An aspartate in the middle of a calcium-binding loop marked the centre of this site on rat parvalbumin alpha, and an antibody Fv was modelled around it. The effects described here come from structure prediction, both poses and outcomes, and may not reflect real binding.

Target: SMTDLLSAEDIKKAIGAFTAADSFDHKKFFQMVGLKKKSADDVKKVFHILDKDKSGFIEEDELGSILKGFSSDARDLSAKETKTLMAAGDKDGDGKIGVEEFSTLVAES

Starting Fv: VH: EVQLVESGAEVKKPGSSVKVSCKASGYSYSYSTMHWVRQAPGQGLEWMGGISSYYDAIYYAQKFQGRVTITADESTSTAYMELSSLRSEDTAVYYCARRIFRKDGVIVVWGQGTTVTVSS VL: QSALTQPASVSGSLGQSVTISCTGTSSDVGGYNRESWYQQHPGKAPNLMIYENKRQSGVSNRFSGSKSGNTASLTISGLQAEDEADYYCSSYGPYFREVFGGGTKLTVL

Folding the sequences together gives this model.
């Protein structure tokens, strides 16, 4: 589960920092939740938790709910926030974020 | 159902520019990219650059950086590739190709090709 | 930029099988990038046959793709006269970049 990989306190603080509309910043979020300091293998485990339909990819509709993957009570991202995050992660333009793209997105944060 | 029709053949002098158009018809998909690929006579395929209207992103192969300009007009569903400072080695067939990403795969549609001849 | 290496030509008799190899670096074939095989008849545009080792819609089941390490392979079984064409492997990756192999001319004897 997510709390096996990341501190529940760090998750709570990170979620709470971005409650305002259109305030989400993925670089700051990944730093605050502690993901940037995790091993490549742990980042992949986080990716698999976020990949709800087990397709091997996080698609735009799943991406809008990314915060809920960290805490079930979290808000959805706005359409604007979701598109901004997708543009940052989807390096090949296919509308999906694969595990390697996710790992790169985290590393570049 | 998606078709790409390119502009007609061109004969150009060295040092000039050429602008090739590529008009798309059929259903438009959000996650698609338009690419330009050329093929010199008897030679292989060479990627020149690509554009995504969804992300407003354009990337060029390093070899062509500074000489190639790729644009798109969404209102006419037409993409353009302009290559400047033409040389005889730019003689080739220029293809547009649309890469359409789907959940379970990809569709790649090619134009018929535009022959550009650069004659010294 | 990494080159994808293909044999310049291969040949086979009607009804036989042939395999065309495509060798690149780990970043081109063995890693994140997506591999494809295109068929091109003289005077025609290329046609996508195989994407990520999956046969495209409308492509005969005589065509199959596989990958091992940094080498992708296209196998054509039950060779027919119309299979005589040029075949290109490609690697598609970040920033929309596609790298093509030099092409393989298949002659059906």
């Amino acid at each position: 589960s997510m709390t096996d990989l990341l501190s529940a306190e760090d998750i709570k603080k990170a979620i709470g920092a971005f409650t305002a509309a259109d305030s989400f910043d993925h670089k700051k979020f990944f730093q605050m939740v502690g993901l940037k300091k995790k091993s490549a293998d742990d980042v992949k485990k986080v990716f698999h938790i976020l990949d709800k339909d087990k397709s091997g990819f996080i698609e735009e509709d799943e991406l809008g709910s990314i915060l809920k993957g960290f805490s079930s009570d979290a808000r959805d991202l706005s359409a604007k926030e979701t598109k901004t995050l997708m543009a940052a992660g989807d390096k090949d333009g296919d509308g999906k974020i694969g595990v390697e793209e996710f790992s790169t997105l985290v590393a570049e944060s | 159902e998606v078709q790409l029709v390119e502009s007609g053949a061109e004969v150009k002098k060295p040092g000039s520019s050429v602008k090739v158009s590529c008009k798309a018809s059929g259903y438009s998909y959000s996650y698609s990219t338009m690419h330009w690929v050329r093929q010199a006579p008897g030679q292989g395929l060479e990627w020149m650059g690509g554009i995504s209207s969804y992300y407003d992103a354009i990337y060029y192969a390093q070899k062509f950086q500074g000489r190639v300009t790729i644009t798109a007009d969404e209102s006419t569903s037409t993409a353009y590739m302009e290559l400047s400072s033409l040389r005889s080695e730019d003689t080739a067939v220029y293809y547009c190709a649309r890469r359409i990403f789907r959940k379970d795969g990809v569709i790649v549609v090619w134009g018929q090709g535009t022959t550009v001849t650069v004659s010294s | 930029q990494s080159a994808l290496t293909q044999p310049a030509s291969v040949s086979g008799s009607l009804g036989q099988s042939v395999t065309i190899s495509c060798t690149g670096t780990s970043s081109d074939v063995g890693g994140y990038n997506r591999e494809s095989w295109y068929q091109q008849h003289p005077g025609k545009a290329p046609n996508l046959m195989i994407y990520e080792n999956k046969r495209q819609s409308g492509v005969s089941n005589r065509f199959s793709g596989s990958k091992s390490g940094n080498t992708a392979s296209l196998t054509i079984s039950g060779l027919q006269a119309e299979d005589e064409a040029d075949y290109y492997c490609s690697s598609y990756g970040p920033y929309f970049r596609e790298v093509f192999g030099g092409g393989t001319k298949l002659t059906v004897l």

Binder residues carry H: or L: for the heavy or light chain, and target residues have no prefix. Numbering is sequential along each chain, not an antibody scheme.

That aspartate, Asp92, initially lay against L:Tyr92 and L:Phe96, with a hydrogen bond from L:Tyr32 and a salt bridge from L:Arg34. Next door, Lys91 shared a backbone hydrogen bond with L:Tyr95. H:Tyr55, H:Phe101 and H:Tyr31 covered more of the loop, H:Tyr31 and H:Tyr54 hydrogen-bonded to Glu60, and H:Lys103 paired with Glu59. Each trial was made on the best design so far, the template, and judged against it.

Trial 1 combined L:Y32R and L:P94W. One would expect this variant to bind more tightly than the starting design. In CDR-L3, proline had only grazed Lys91, whereas the broad indole of L:Trp94 lay against Lys91 and the helical residues Glu100, Glu101 and Thr104. In CDR-L1, L:Arg32 traded the tyrosine's hydrogen bonds to Asp92 and Glu101 for a salt bridge to Glu100. Either change could have helped, and both entered the template.

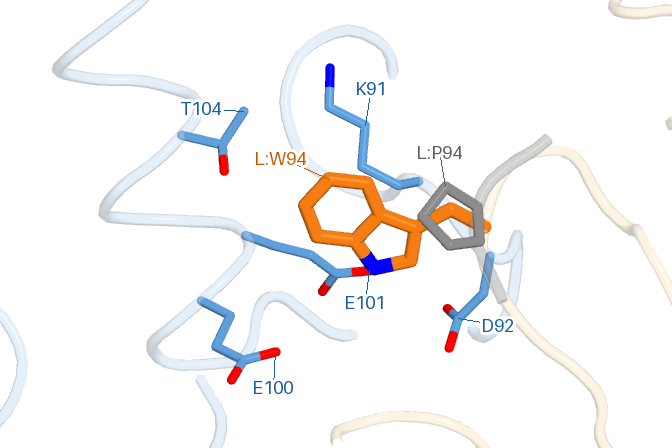
L:P94W beside Lys91, Asp92, Glu100, Glu101 and Thr104, with the old side chain gray, the new one orange and target residues blue. Each close-up shows one of several predicted models, with close polar atoms joined by dashes; only those that persist from model to model count as bonds in the text.

Trial 2 made L:E35V in CDR-L1 and L:K54T in CDR-L2. By the model's reckoning, this was about as good a binder as the template, which stayed unchanged. Neither position held a steady target contact before or after. Elsewhere, L:Arg32 gained salt bridges to Asp92 and Glu101, while H:Lys103 lost its backbone hydrogen bond to Lys96.

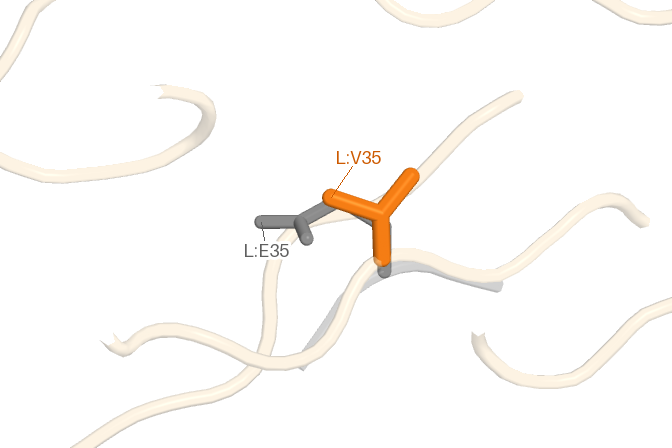
L:E35V, with no target residue near enough to draw.

Trial 3 paired L:E35V with H:T33V in CDR-H1. What these mutations produced was tighter predicted binding, and both were carried forward. Neither site engaged the target steadily with either side chain, so the contacts did not explain the gain. The previous trial hinted that H:Val33 was responsible, but it was never tested alone.

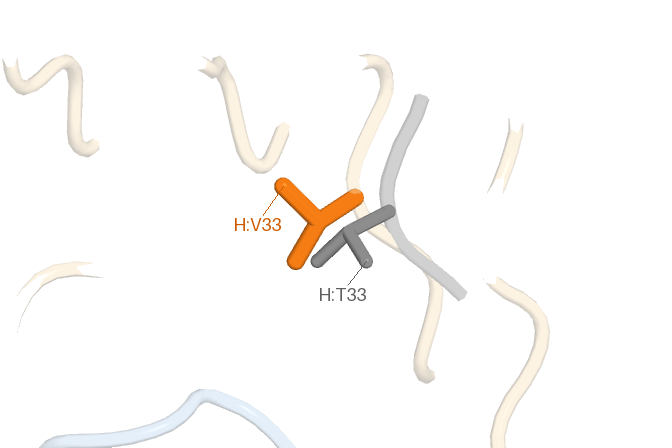
H:T33V, with no target residue within drawing distance.

Trial 4, H:Y29E with L:W94P, was one to drop, since it was predicted to bind worse. H:Tyr29 in CDR-H1 had no lasting contact, nor did its replacement. Restoring proline gave up the indole's packing against the helix and left only a brush with Lys91, and H:Tyr54 also came off Lys83. The missing indole seemed the likelier cause, although the new glutamate could have contributed.

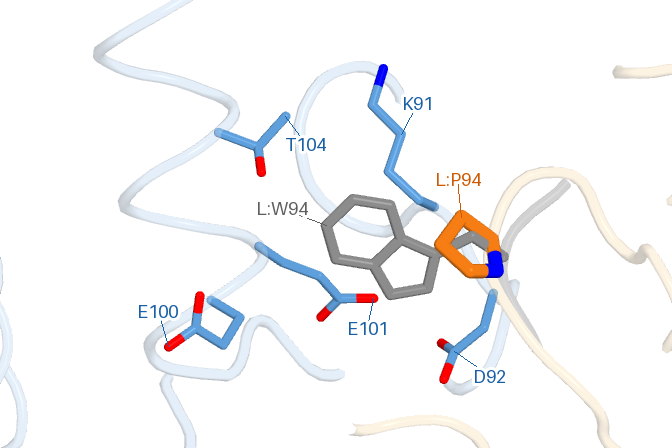
L:W94P beside Lys91, Asp92, Glu100, Glu101 and Thr104.

Trial 5 changed adjacent CDR-L3 residues, L:W94P and L:Y95G. One would expect far weaker binding than the template's, and neither was kept. Proline rested on Lys91 but did not reach the helix. Glycine preserved the backbone hydrogen bond to Lys91, which needs no side chain, but lost the tyrosine's packing there and may have loosened the loop. L:Arg32 also ended up near the like charge of Lys44.

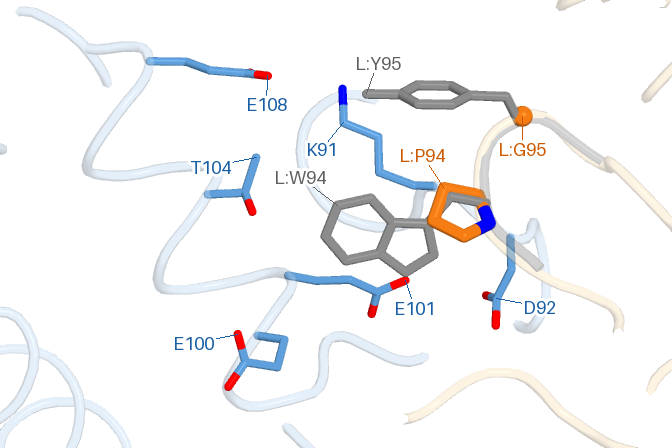
L:W94P and L:Y95G with Lys91, Asp92, Glu100, Glu101, Thr104 and Glu108.

Trial 6 introduced H:K103R and L:R32Y. The model made this variant roughly the template's equal as a binder, so the template stood. In CDR-H3, arginine reproduced the lysine's salt bridge to Glu59 and backbone hydrogen bond to Lys96. The restored L:Tyr32 only skimmed Glu100, so the salt bridge there appeared dispensable, which pointed to tryptophan as the more useful half of trial 1.

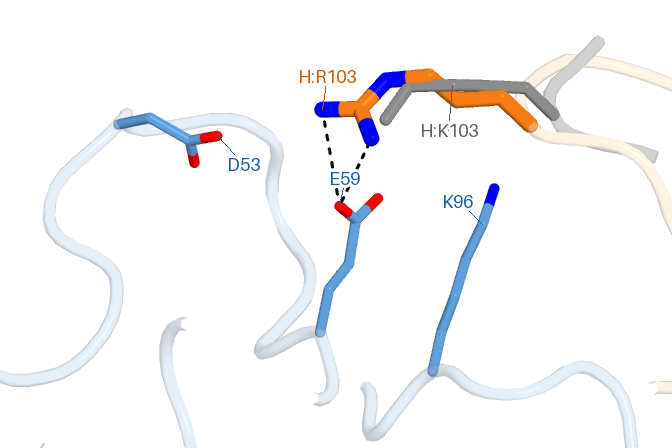
H:K103R with Asp53, Glu59 and Lys96.

Trial 7 tested L:R34M with L:W94D. What they produced in the model was far weaker binding, and both were discarded. In the template, L:Arg34 had only glancing contact with Phe57 and Asp94, while L:Trp94 spanned Lys91 and the helix. The variant could not be placed reliably, so its contacts were unknown. Removing a positive charge and adding a negative one opposite such an acidic surface plausibly caused repulsion.

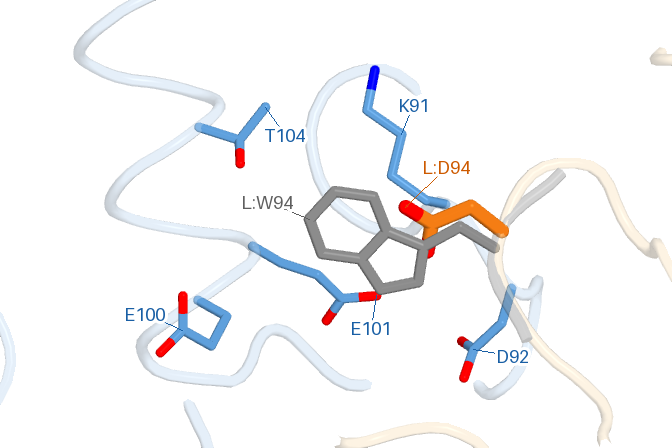
L:W94D with Lys91, Asp92, Glu100, Glu101 and Thr104.

Trial 8, H:R99Y with L:F96M, was set aside, its predicted binding being much worse. No trustworthy pose emerged. L:Phe96 had rested against Asp92, and a flexible methionine may have been a poor substitute for a flat ring. H:Arg99 had no steady target contact but might have supported the shape of CDR-H3. The two effects could not be separated.

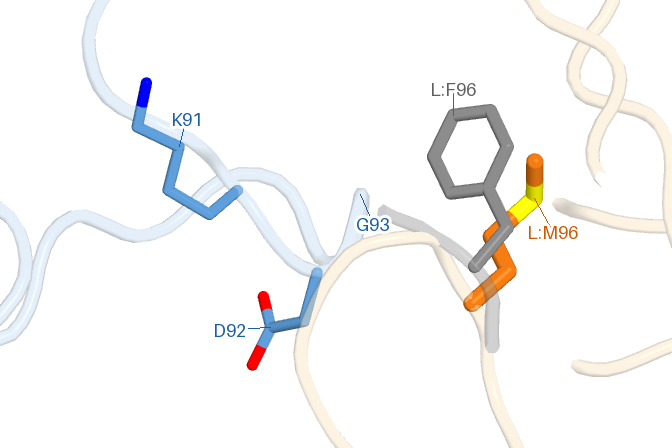
L:F96M with Lys91, Asp92 and Gly93.

Trial 9 put H:F101V and H:K103R into CDR-H3. One would expect this variant to bind much more weakly, and the template was retained. Phenylalanine had covered Gly93 and Asp94, whereas valine reached only Asp94. Arginine bridged to Asp53 as well as Glu59, and H:Val33 met Gly93, but H:Tyr31 lost its packing on Asp94, L:Tyr92 its packing on Asp92, and L:Arg32 its bridge to Glu100. Since H:K103R had been tolerated in trial 6, suspicion fell on the loss of the ring.

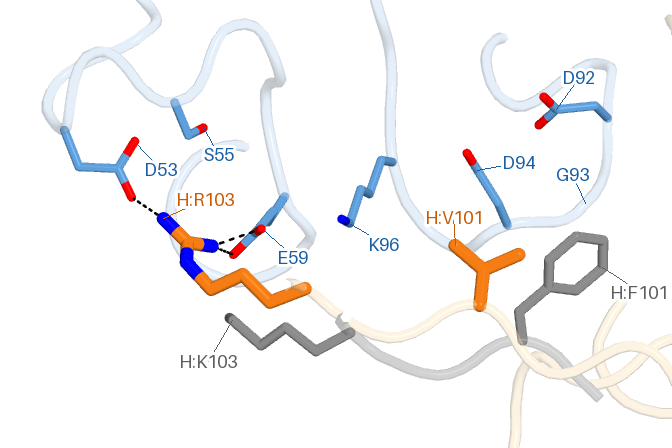
H:K103R and H:F101V with target residues including Asp53, Glu59, Gly93, Asp94 and Lys96.

Trial 10 replaced two tyrosines through H:Y55V and L:Y92N. By the model's reckoning, this was a far weaker binder, and it went no further. H:Tyr55 in CDR-H2 had lain across Met86, Ala87, Asp90 and Gly93 while hydrogen-bonding to Asp90. L:Tyr92 had pressed on Asp92 and hydrogen-bonded to its backbone. The shorter replacements probably could not combine packing with polar reach, though the pose was too uncertain to check.

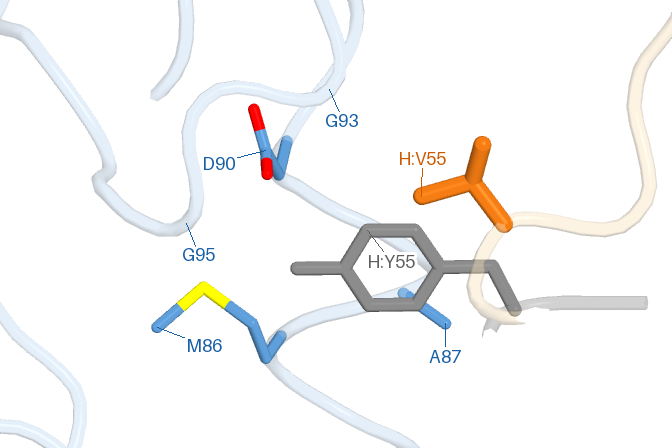
H:Y55V with Met86, Ala87, Asp90, Gly93 and Gly95.

Trial 11 brought in H:A57L in CDR-H2 and H:I107T in CDR-H3. The computed result was tighter binding, and both joined the template. Leucine just reached Ala87, where alanine had made no steady contact, and neither H:Ile107 nor its replacement engaged the target. A little hydrophobic cover at the rim may have helped, but so light a touch neither explained the gain nor showed which mutation earned it.

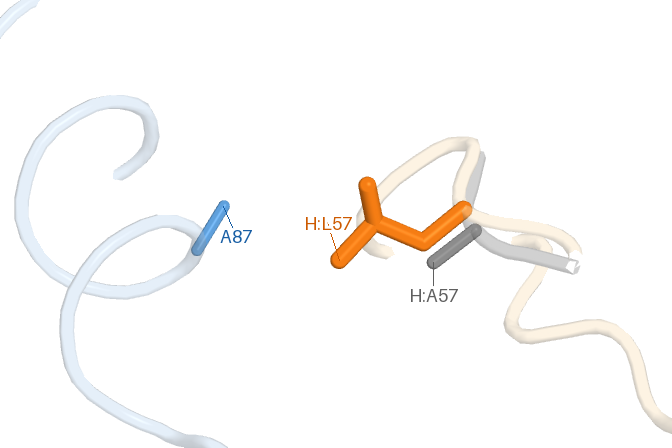
H:A57L beside Ala87.

Trial 12, H:Y54N with L:F96L, was one to drop, with far worse binding predicted. H:Tyr54 had packed against and hydrogen-bonded to both Glu60 and Lys83, while asparagine scarcely reached Lys83. Leucine exchanged the phenylalanine's packing on Asp92 for faint contacts with Lys91, Asp92 and Gly93. Each mutation removed a well-seated ring, and either could have accounted for the loss.

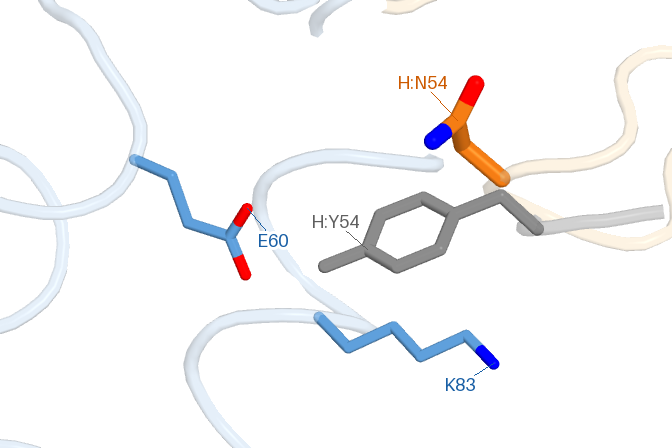
H:Y54N with Glu60 and Lys83.

Trial 13 returned to CDR-L3 with L:W94K and L:Y95Q. One would expect a much weaker hold on the target, and neither was adopted. Lysine might seem a natural partner for Glu100 and Glu101, yet it bridged to neither and lay only against Lys91. Glutamine kept the backbone hydrogen bond to Lys91 without the tyrosine's packing. Elsewhere, H:Lys103 regained its bond to Lys96 and H:Tyr54 stopped packing against Glu60. Complementary charge apparently could not stand in for aromatic surface.

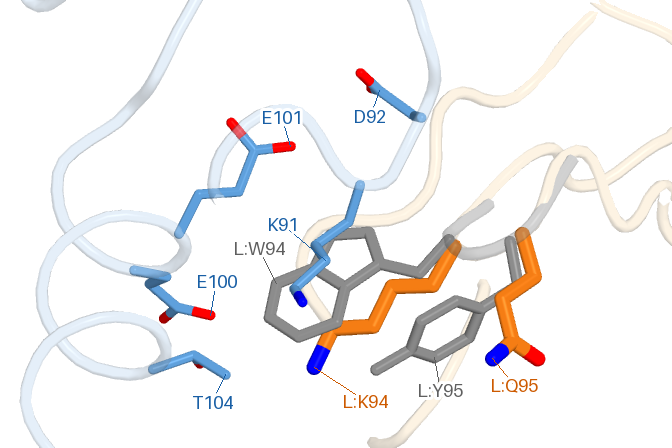
L:W94K and L:Y95Q with Lys91, Asp92, Glu100, Glu101 and Thr104.

Trial 14 combined L:R32Y and L:W94A. The model judged this a weaker binder than the template, which remained in place. Tyrosine leaned on Glu100 in place of the salt bridge, and alanine left the helix uncovered, merely grazing Lys91 and Asp92. H:Tyr54 again lost its packing on Glu60. Added polar contacts, from L:Arg34 to Asp94, L:Tyr95 to Glu108 and H:Lys103 to Lys96, evidently did not make up the difference.

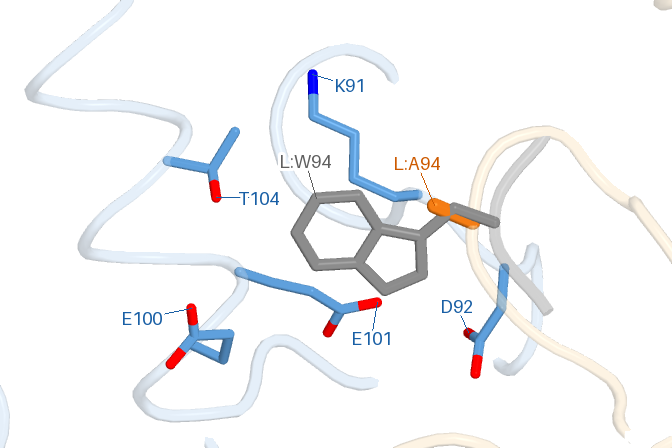
L:W94A with Lys91, Asp92, Glu100, Glu101 and Thr104.

Trial 15 made H:Y55H and L:G93I. What they produced was far weaker predicted binding, with no dependable pose, and both were rejected. Histidine is aromatic but may have been too short to mimic the tyrosine's packing and its hydrogen bond to Asp90. L:Gly93 had been just in touch with Asp92, and a branched isoleucine there could have crowded the target or distorted CDR-L3.

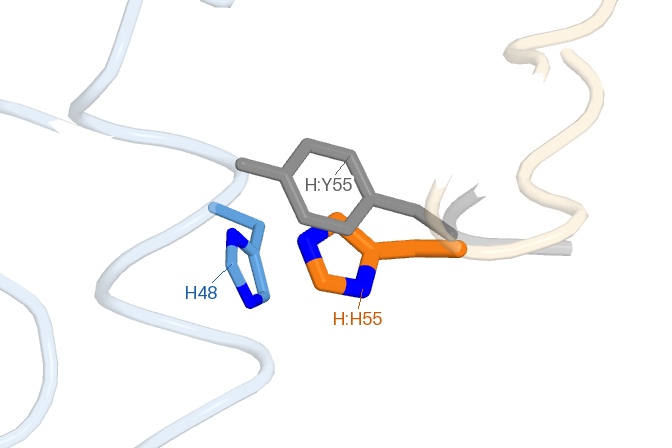
H:Y55H near His48, with the old binder superimposed on the new pose.

Trial 16, the double reversion L:R32Y and L:W94P, was dropped, as it was expected to bind far worse. Tyrosine lay against Val99 and Glu100 with no salt bridge, and proline only brushed Lys91 and Asp92. H:Tyr31 took over packing on Glu60 from H:Tyr54, L:Arg34 met Phe57, and L:Tyr95 hydrogen-bonded to Glu108. This variant differed from trial 14 only in having proline for alanine, so proline's constrained backbone may have added to the cost of losing the indole.

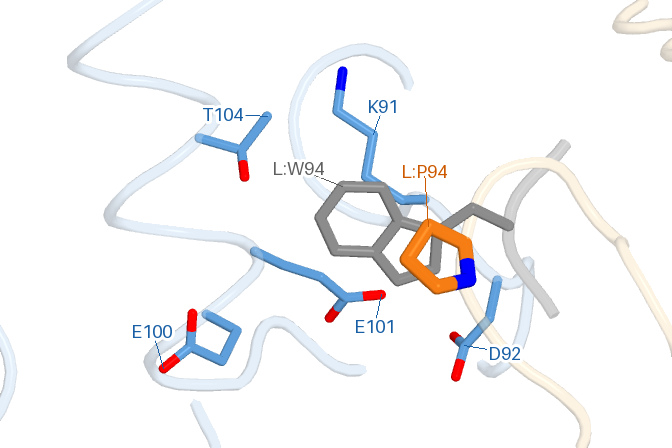
L:W94P shown with Lys91, Asp92, Glu100, Glu101 and Thr104.

Trial 17 paired H:L57A with L:W94L. One would expect this variant to bind far more weakly, and the template was kept. L:Leu94 held on to Lys91 and Glu101 but missed Glu100 and Thr104, while H:Ala57 gave up the light touch on Ala87. H:Tyr54 lost its packing on Glu60 and its backbone hydrogen bond to Lys83, although L:Arg32 gained salt bridges to Asp92 and Glu101. Leucine seemed too small to replace the indole, but the heavy-chain reversion may have shared the blame.

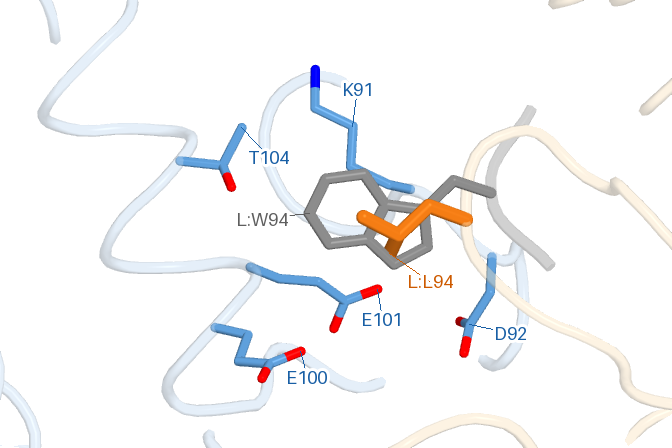
L:W94L with Lys91, Asp92, Glu100, Glu101 and Thr104.

The best design overall was the template from trial 11, carrying H:T33V, H:A57L, H:I107T, L:Y32R, L:E35V and L:P94W. Its interface was modelled with confidence, and it was predicted to bind far better than the starting Fv.

Final Fv: VH: EVQLVESGAEVKKPGSSVKVSCKASGYSYSYSVMHWVRQAPGQGLEWMGGISSYYDLIYYAQKFQGRVTITADESTSTAYMELSSLRSEDTAVYYCARRIFRKDGVTVVWGQGTTVTVSS VL: QSALTQPASVSGSLGQSVTISCTGTSSDVGGRNRVSWYQQHPGKAPNLMIYENKRQSGVSNRFSGSKSGNTASLTISGLQAEDEADYYCSSYGWYFREVFGGGTKLTVL

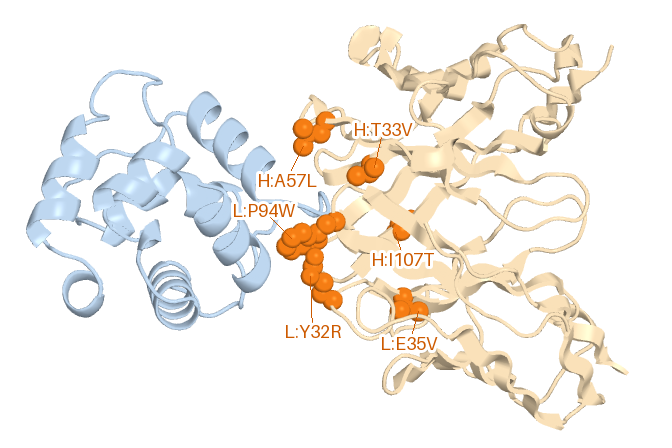
The whole final complex, with the target pale blue, the binder pale orange and side chains changed from the start as orange spheres.

For all the acidity of this site, the predictions favored covering it with aromatic rings. The clearest preference was for L:Trp94, broad enough to reach from Lys91 to Glu100, Glu101 and Thr104. Every variant with proline, alanine, leucine, lysine or aspartate there fared worse, though always alongside a second mutation. L:Tyr92 and L:Phe96 enclosed Asp92, L:Tyr95 held Lys91, and H:Phe101 covered Gly93 and Asp94. Tyrosine suited the places where packing and hydrogen bonding went together, with H:Tyr55 at Asp90, and H:Tyr54 and the unmutated H:Tyr31 at Glu60.

The predictions were more permissive at the edge, accepting arginine for H:Lys103 together with tyrosine for L:Arg32, and extra salt bridges were no guarantee of improvement. They also favored H:Val33 with L:Val35, and H:Leu57 with H:Thr107, for reasons the contacts left unclear. What they argued against was shrinking the interface aromatics, making the light chain more negative opposite the target's carboxylates and, more tentatively, putting bulk in place of L:Gly93.